Engineer: The target is a bacterial DUF1330 domain-containing protein: MTVYALNLFDIASRDEYRAYSKRSPQEVAKHGGRVVALGRFRESVTGDVEPRTVLILVEWDSKEAFDSYCNDPELADLHAHRENGASSYIWHLFDRLDDLRPLLKLE

The starting design is a 93-residue minibinder: MTLGEEQLAILLEKLKERGTTFSDKEIDFLSDFMKWFFDDSPDPDKIDKDEVVDSQAKALANNPSLVEYFAELDDEDKIDEFFMSLGMLITQQ

Backbone model:
């Protein structure tokens, strides 16, 4: 089942995040992921959660595809660059829906 | 010759094999990008150069207007913006 991975974070080290970003597109693609949105924080309309500056939305073929990217031991150094390069990291998975009817039905 | 210059030559050859060529101005922009990508990397030996450059060539051959747009852009951040756009395209192929 296709999932969306929401990434919201701040840049903590430009050099570390660039090191991550120079390698991660190929590795994301090889594990069945696609970046579908990139954003920069503009303003808070509502909400109590402290905003982050970067938005990246990734579509993964499945939860298992996402897990394979996160848990690949050959990518440990790459994930270290992500962890050192980013802070205040929010990382959530959502099942892809075609519409909201599954969430609006009580049965 | 620097690593960025070597990889530019390979990129242009792969692009030509895919039927894609660029103007002198566009090649100058790609030169600046490849030098930034490879020569300013803190860890160039960790980059799979063959895989990365093949992915770049495929994405740019399928989206040549990306180079056309950024080569004409008068913006000091155009290398970073091009980089992020290219990275997104690479994940989508």
């Amino acid at each position: 089942m296709t999932v969306y991975a929401l990434n919201l974070f701040d840049i903590a080290s430009r050099d570390e995040y660039r090191a991550y970003s120079k390698r991660s597109p190929q590795e994301v693609a090889k594990h069945g992921g696609r970046v579908v949105a990139l954003g920069r924080f503009r303003e808070s309309v509502t909400g109590d959660v402290e905003p982050r500056t970067v938005l990246i939305l990734v579509e993964w073929d499945s939860k298992e595809a996402f897990d394979s990217y996160c848990n690949d031991p050959e990518l440990a150094d790459l994930h270290a660059h992500r962890e050192n390069g980013a802070s205040s990291y929010i990382w959530h998975l959502f099942d892809r829906l075609d519409d909201l009817r599954p969430l609006l039905k009580l049965e | 010759m620097t690593l960025g210059e070597e990889q530019l030559a390979i990129l242009l050859e792969k692009l030509k094999e895919r039927g894609t060529t660029f103007s002198d101005k566009e090649i100058d922009f790609l030169s600046d990008f490849m030098k930034w990508f490879f020569d300013d990397s803190p860890d160039p030996d960790k980059i799979d150069k063959d895989e990365v450059v093949d992915s770049q060539a495929k994405a740019l051959a399928n989206n040549p207007s990306l180079v056309e747009y950024f080569a004409e852009l008068d913006d000091e951040d155009k290398i970073d913006e091009f980089f992020m756009s290219l990275g997104m395209l690479i994940t989508q192929q």

How does it sit?

Analyst: The structures, and every verdict on binding, come from computation rather than measurement. The binder's fifth helix runs from Asp80, salt-bridged to target Arg18, to Thr91, nestled against target Pro25, Val28, Arg34 and Val35. Its second and third helices and their connecting loop line the target helix spanning Arg18 to Lys30.

Engineer: What does mutating the binder with Phe37Tyr + Gln92Leu do?

Analyst: Phe37, in helix two, rests against target Lys22, while Gln92, in helix five, hydrogen-bonds to target Val35's backbone. Predicted binding is reduced. Tyrosine adds a hydrogen bond to Lys22's backbone, but leucine loses the one to Val35, which may outweigh the gain.

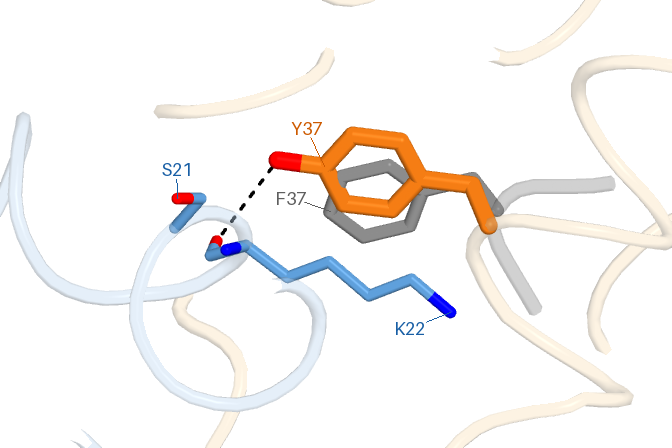
Phe37Tyr beside target Ser21 and Lys22, with the old side chain gray, the new orange and target residues blue. Dashes in these pictures mark polar contacts in a single prediction; the discussion ignores those that don't recur across predictions.

Engineer: And Phe37His alone?

Analyst: Phe37 has both packing and a backbone hydrogen bond with target Lys22. Predicted binding is essentially unchanged, so the start remains the reference, the design to beat. Histidine retains only the packing, suggesting that bond is dispensable.

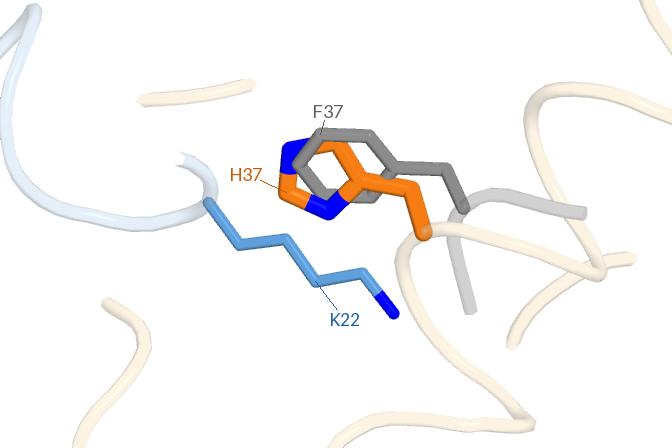
Phe37His beside target Lys22.

Engineer: What about Trp36Asp + Met84Leu?

Analyst: Trp36, in helix two, covers target Arg18 and Lys22, and Met84, in helix five, meets target Leu38. The pair comes out far behind in the prediction. The binder cannot be placed reliably. Losing tryptophan's broad surface is a plausible cause, though neither mutation is isolated.

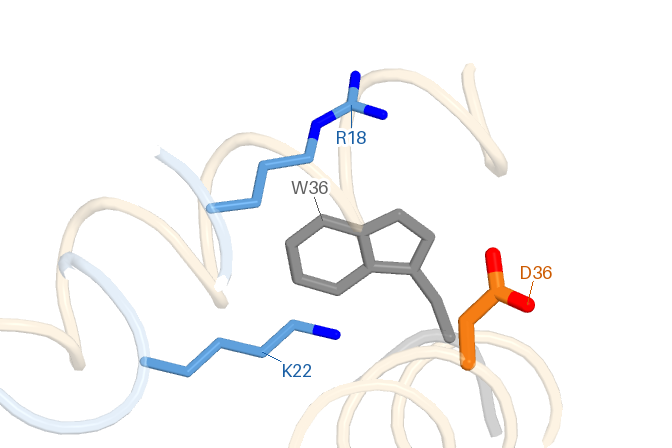
Trp36Asp overlaid on the earlier pose, with target Arg18 and Lys22.

Engineer: How does Lys46Phe + Glu51Asn fare?

Analyst: Loop residue Lys46 touches target Arg23 and salt-bridges target Asp77. Glu51, in helix three, bridges to target Lys30. This step is predicted to impair binding. Phenylalanine contacts target Arg23, Asp77, Leu78 and His81, and asparagine meets Gln26, apparently too little to replace the charge pairs.

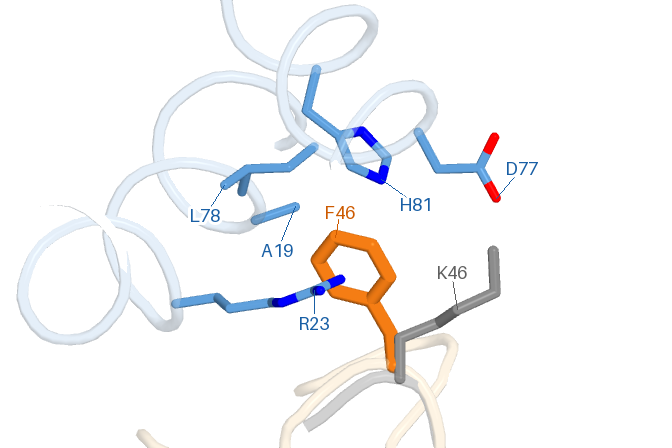
Lys46Phe among target Arg23, Asp77, Leu78 and His81.

Engineer: What happens with Gly87Trp + Met88Phe in helix five?

Analyst: Gly87 grazes target Pro25, and Met88 lies against target Val35 and Leu38. Predicted binding is much weaker. No dependable arrangement emerges, perhaps because the rings crowd a closely seated helix.

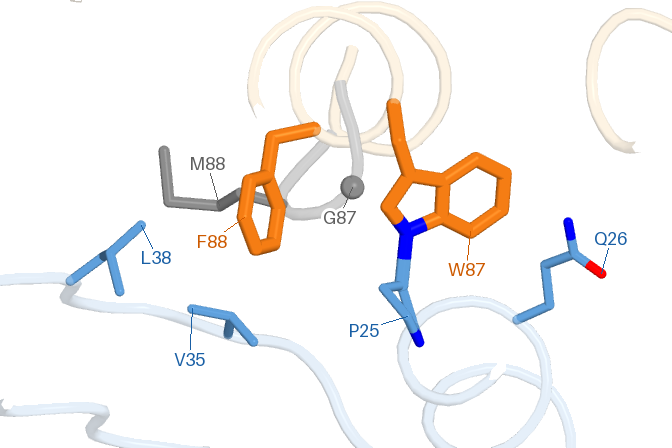
Gly87Trp + Met88Phe near target Pro25, Gln26, Val35 and Leu38.

Engineer: And Ala9Lys + Tyr69Arg?

Analyst: These sit in helices one and four, without lasting target contact. The pair is superior by the score and becomes the reference. Neither new residue engages the target steadily, so contacts don't explain the gain.

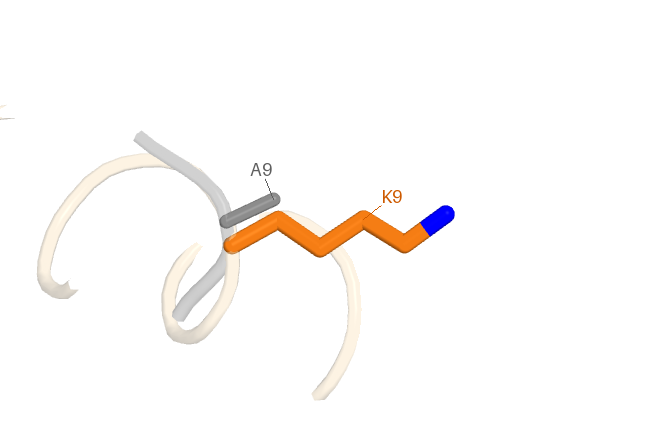
Ala9Lys, with no target residue close enough to show.

Engineer: What does Glu51Leu + Asp80Gly do?

Analyst: The two acids pair with target Lys30 and Arg18, respectively. Predicted binding is sharply reduced. Leucine touches only target Gln26, glycine hardly reaches Arg18, and the binder shifts. The lost salt bridges probably matter, even though binder Asp77 picks up target Arg14 and Arg18.

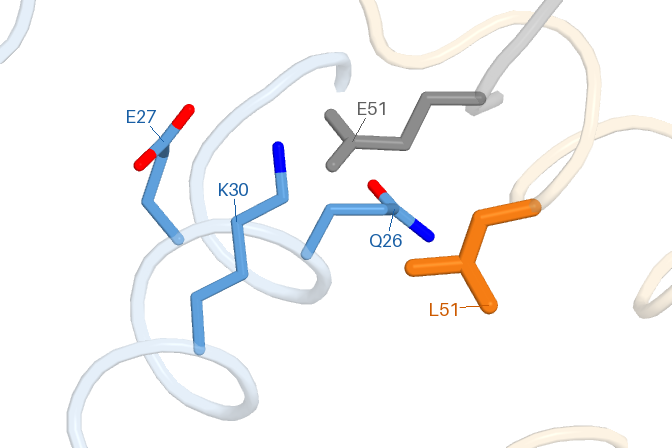
Glu51Leu near target Gln26, Glu27 and Lys30.

Engineer: How about Glu51Lys + Gln92His?

Analyst: Glu51 pairs with target Lys30 but lies near the like-charged Glu27, and Gln92 bonds to target Val35. The variant is far inferior by the score. Lysine keeps only target Gln26, and histidine has no stable partner. New salt bridges elsewhere seemingly cannot cover these losses.

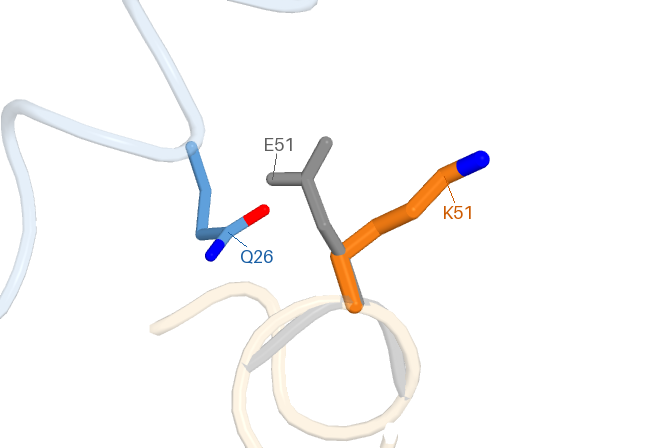
Glu51Lys beside target Gln26, with the old binder overlaid on the new pose.

Engineer: And Ser41Lys + Asp43Tyr, in the loop?

Analyst: Ser41 only brushes target Lys22, as Asp43 does target His81. Predicted binding is improved, and both mutations join the reference. Tyrosine lies against Lys22, while the new lysine has no steady contact. Binder Pro42 gains target Asp15, and binder Pro44 gains Ala19 and Arg23. The loop may fit better overall, despite losing other packing against Arg23.

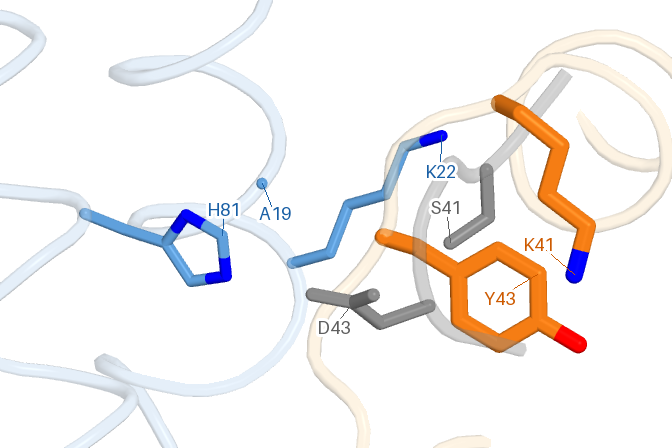
Ser41Lys + Asp43Tyr with target Ala19, Lys22 and His81.

Engineer: What comes of Gly87Phe + Thr91Leu?

Analyst: Gly87 skims target Pro25. Thr91 fits between the target's helix and strand, hydrogen-bonding to Val35's backbone. This step is predicted to impair binding severely. Phenylalanine reaches target Ser21 and Pro25, while leucine keeps Pro25 and Val35 but loses Val28, Arg34 and the hydrogen bond. Added bulk and the missing hydroxyl could both contribute.

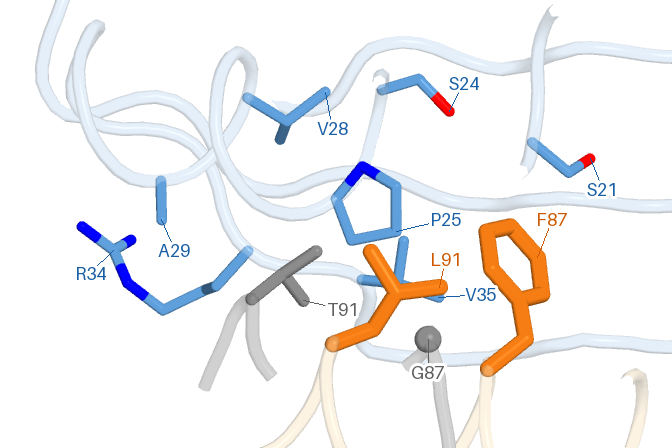
Gly87Phe + Thr91Leu among target Ser21, Pro25, Val28, Arg34 and Val35.

Engineer: And Pro42Ala + Thr91Gln?

Analyst: Pro42 leans on target Asp15 and Ala19, and Thr91 occupies that same niche. The pair falls well behind in the prediction. Alanine scarcely reaches proline's partners. Glutamine still bonds to target Val35 but loses Pro25, Val28 and Arg34, suggesting that shape matters at one or both positions.

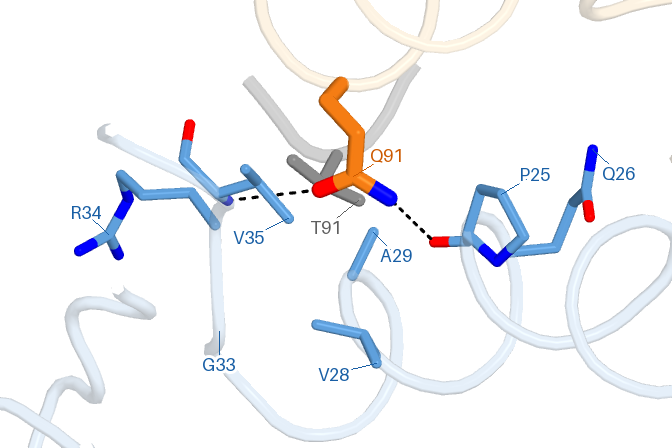
Thr91Gln with target Pro25, Val28, Arg34 and Val35.

Engineer: What about Pro44Lys?

Analyst: This loop proline sits against target Ala19 and Arg23. Predicted binding is weaker. Lysine finds no lasting partner, and binder Asp40, Pro42 and Ser55 also lose contacts. Proline's rigid ring probably helps shape the loop.

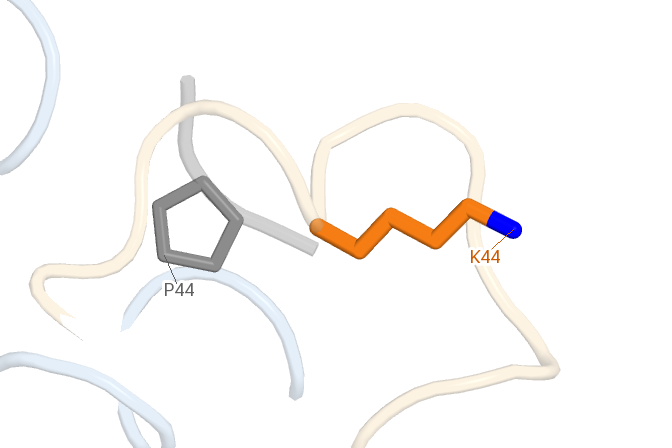
Pro44Lys, with the old binder overlaid on the new pose and no target residue close enough to show.

Engineer: How does Lys46Met + Asp77Glu do?

Analyst: Lys46 now has a backbone hydrogen bond with target Arg23 and a salt bridge to target Glu74. The binder's own Asp77, in a loop, has no steady contact. Predicted binding is greatly reduced. Methionine merely brushes Arg23 and glutamate stays unengaged, making the lost lysine the likelier cause.

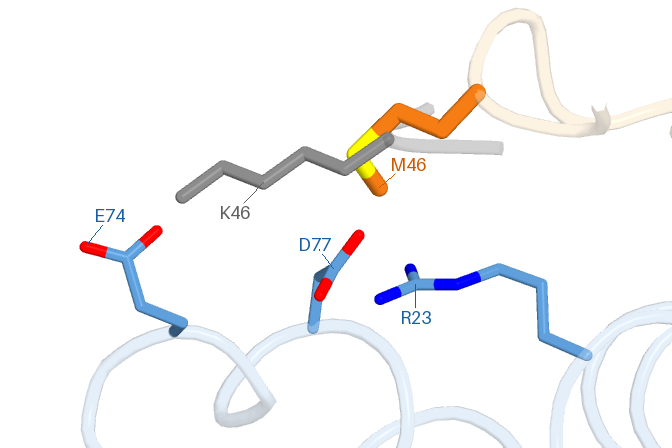
Lys46Met near target Arg23, Glu74 and Asp77.

Engineer: And Asp80Trp + Ile90Leu, in helix five?

Analyst: Asp80 now bridges target Arg14 and Arg18, and Ile90 touches target Pro25 and Gln26. By the score, this variant is greatly inferior. Tryptophan lies against target Tyr17 and Arg18, and leucine keeps only Pro25. An aromatic ring may be a poor substitute for an acid between arginines, though leucine could share the blame.

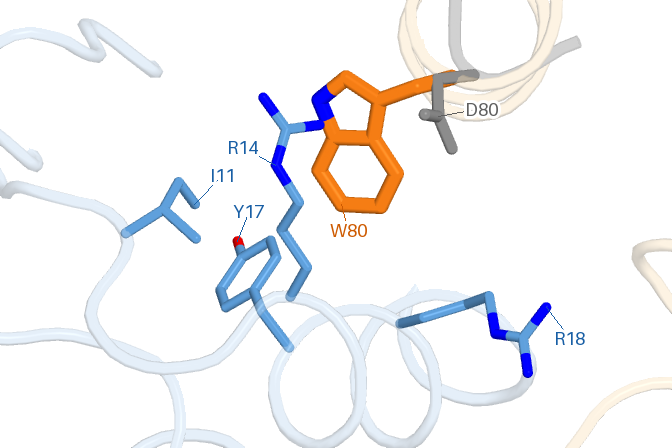
Asp80Trp beside target Arg14, Tyr17 and Arg18.

Engineer: What does Phe83Asn do?

Analyst: Phe83, on that same helix, contacts target Ser21 and Lys22. The mutation comes out ahead in the prediction and joins the reference. Asparagine hydrogen-bonds to Ser21, whose polarity may suit an amide better than a ring. Binder Met84 gains target Tyr17, and binder Ile47 replaces Tyr43 against target Lys22.

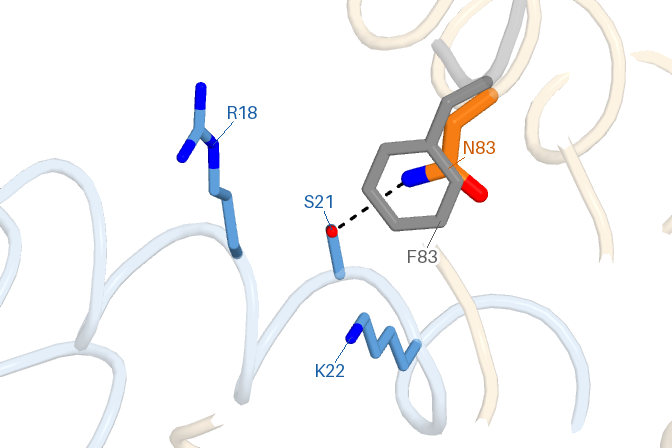
Phe83Asn with target Arg18, Ser21 and Lys22.

Engineer: And Ser55Tyr?

Analyst: Ser55, in helix three, hydrogen-bonds to target Gln26. Predicted binding stays about level, and the reference keeps serine. Tyrosine rests against Gln26 instead, apparently an even trade.

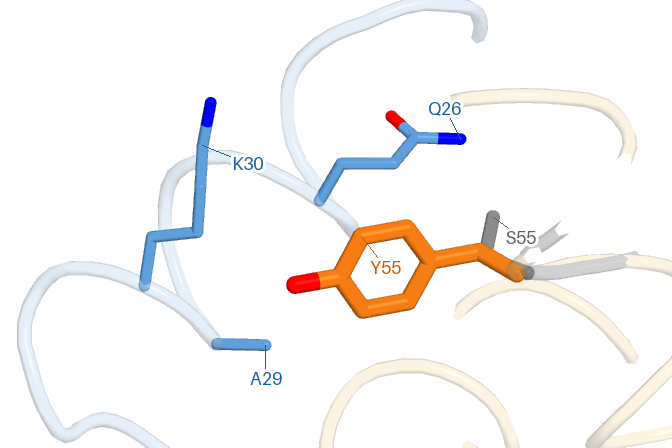
Ser55Tyr near target Gln26, Ala29 and Lys30.

Engineer: Which design is best overall?

Analyst: The one carrying Ala9Lys + Ser41Lys + Asp43Tyr + Tyr69Arg + Phe83Asn, with a confidently modelled interface and far stronger predicted binding than the start: MTLGEEQLKILLEKLKERGTTFSDKEIDFLSDFMKWFFDDKPYPDKIDKDEVVDSQAKALANNPSLVERFAELDDEDKIDEFNMSLGMLITQQ

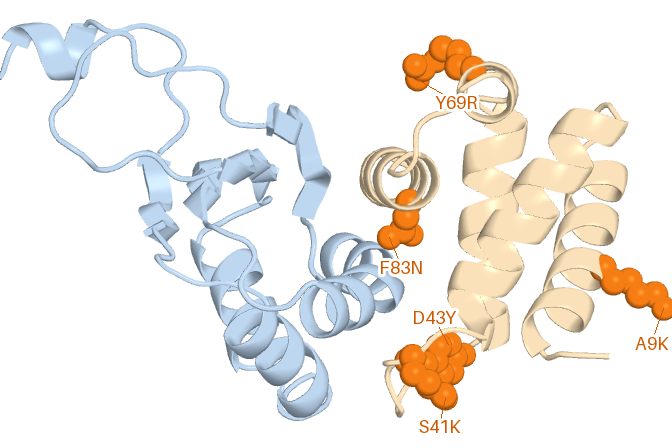
The final complex, with the target pale blue, the binder pale orange and side chains that differ from the start as orange spheres.

Engineer: So what does this target want from a binder?

Analyst: The predictions favor complementary charges: binder Asp80 facing target Arg14 and Arg18, Glu51 facing target Lys30, and Lys46 near the target's acids. Along binder helix five, they favor a hydrogen-bonding amide at 83, little bulk at 87, and nonpolar Met84, Met88 and Ile90 against target Tyr17, Leu38, Val35 and Pro25. Compact Thr91 and polar Gln92 supply hydrogen bonds to the backbone of target Val35. Against the target helix, they favor binder rings at 36 and 37 and prolines at 42 and 44.

They argue against removing the salt bridges, crowding helix five or replacing those prolines. Most of these lessons come from paired mutations, so the clearest individual preferences are for Pro44 and Asn83.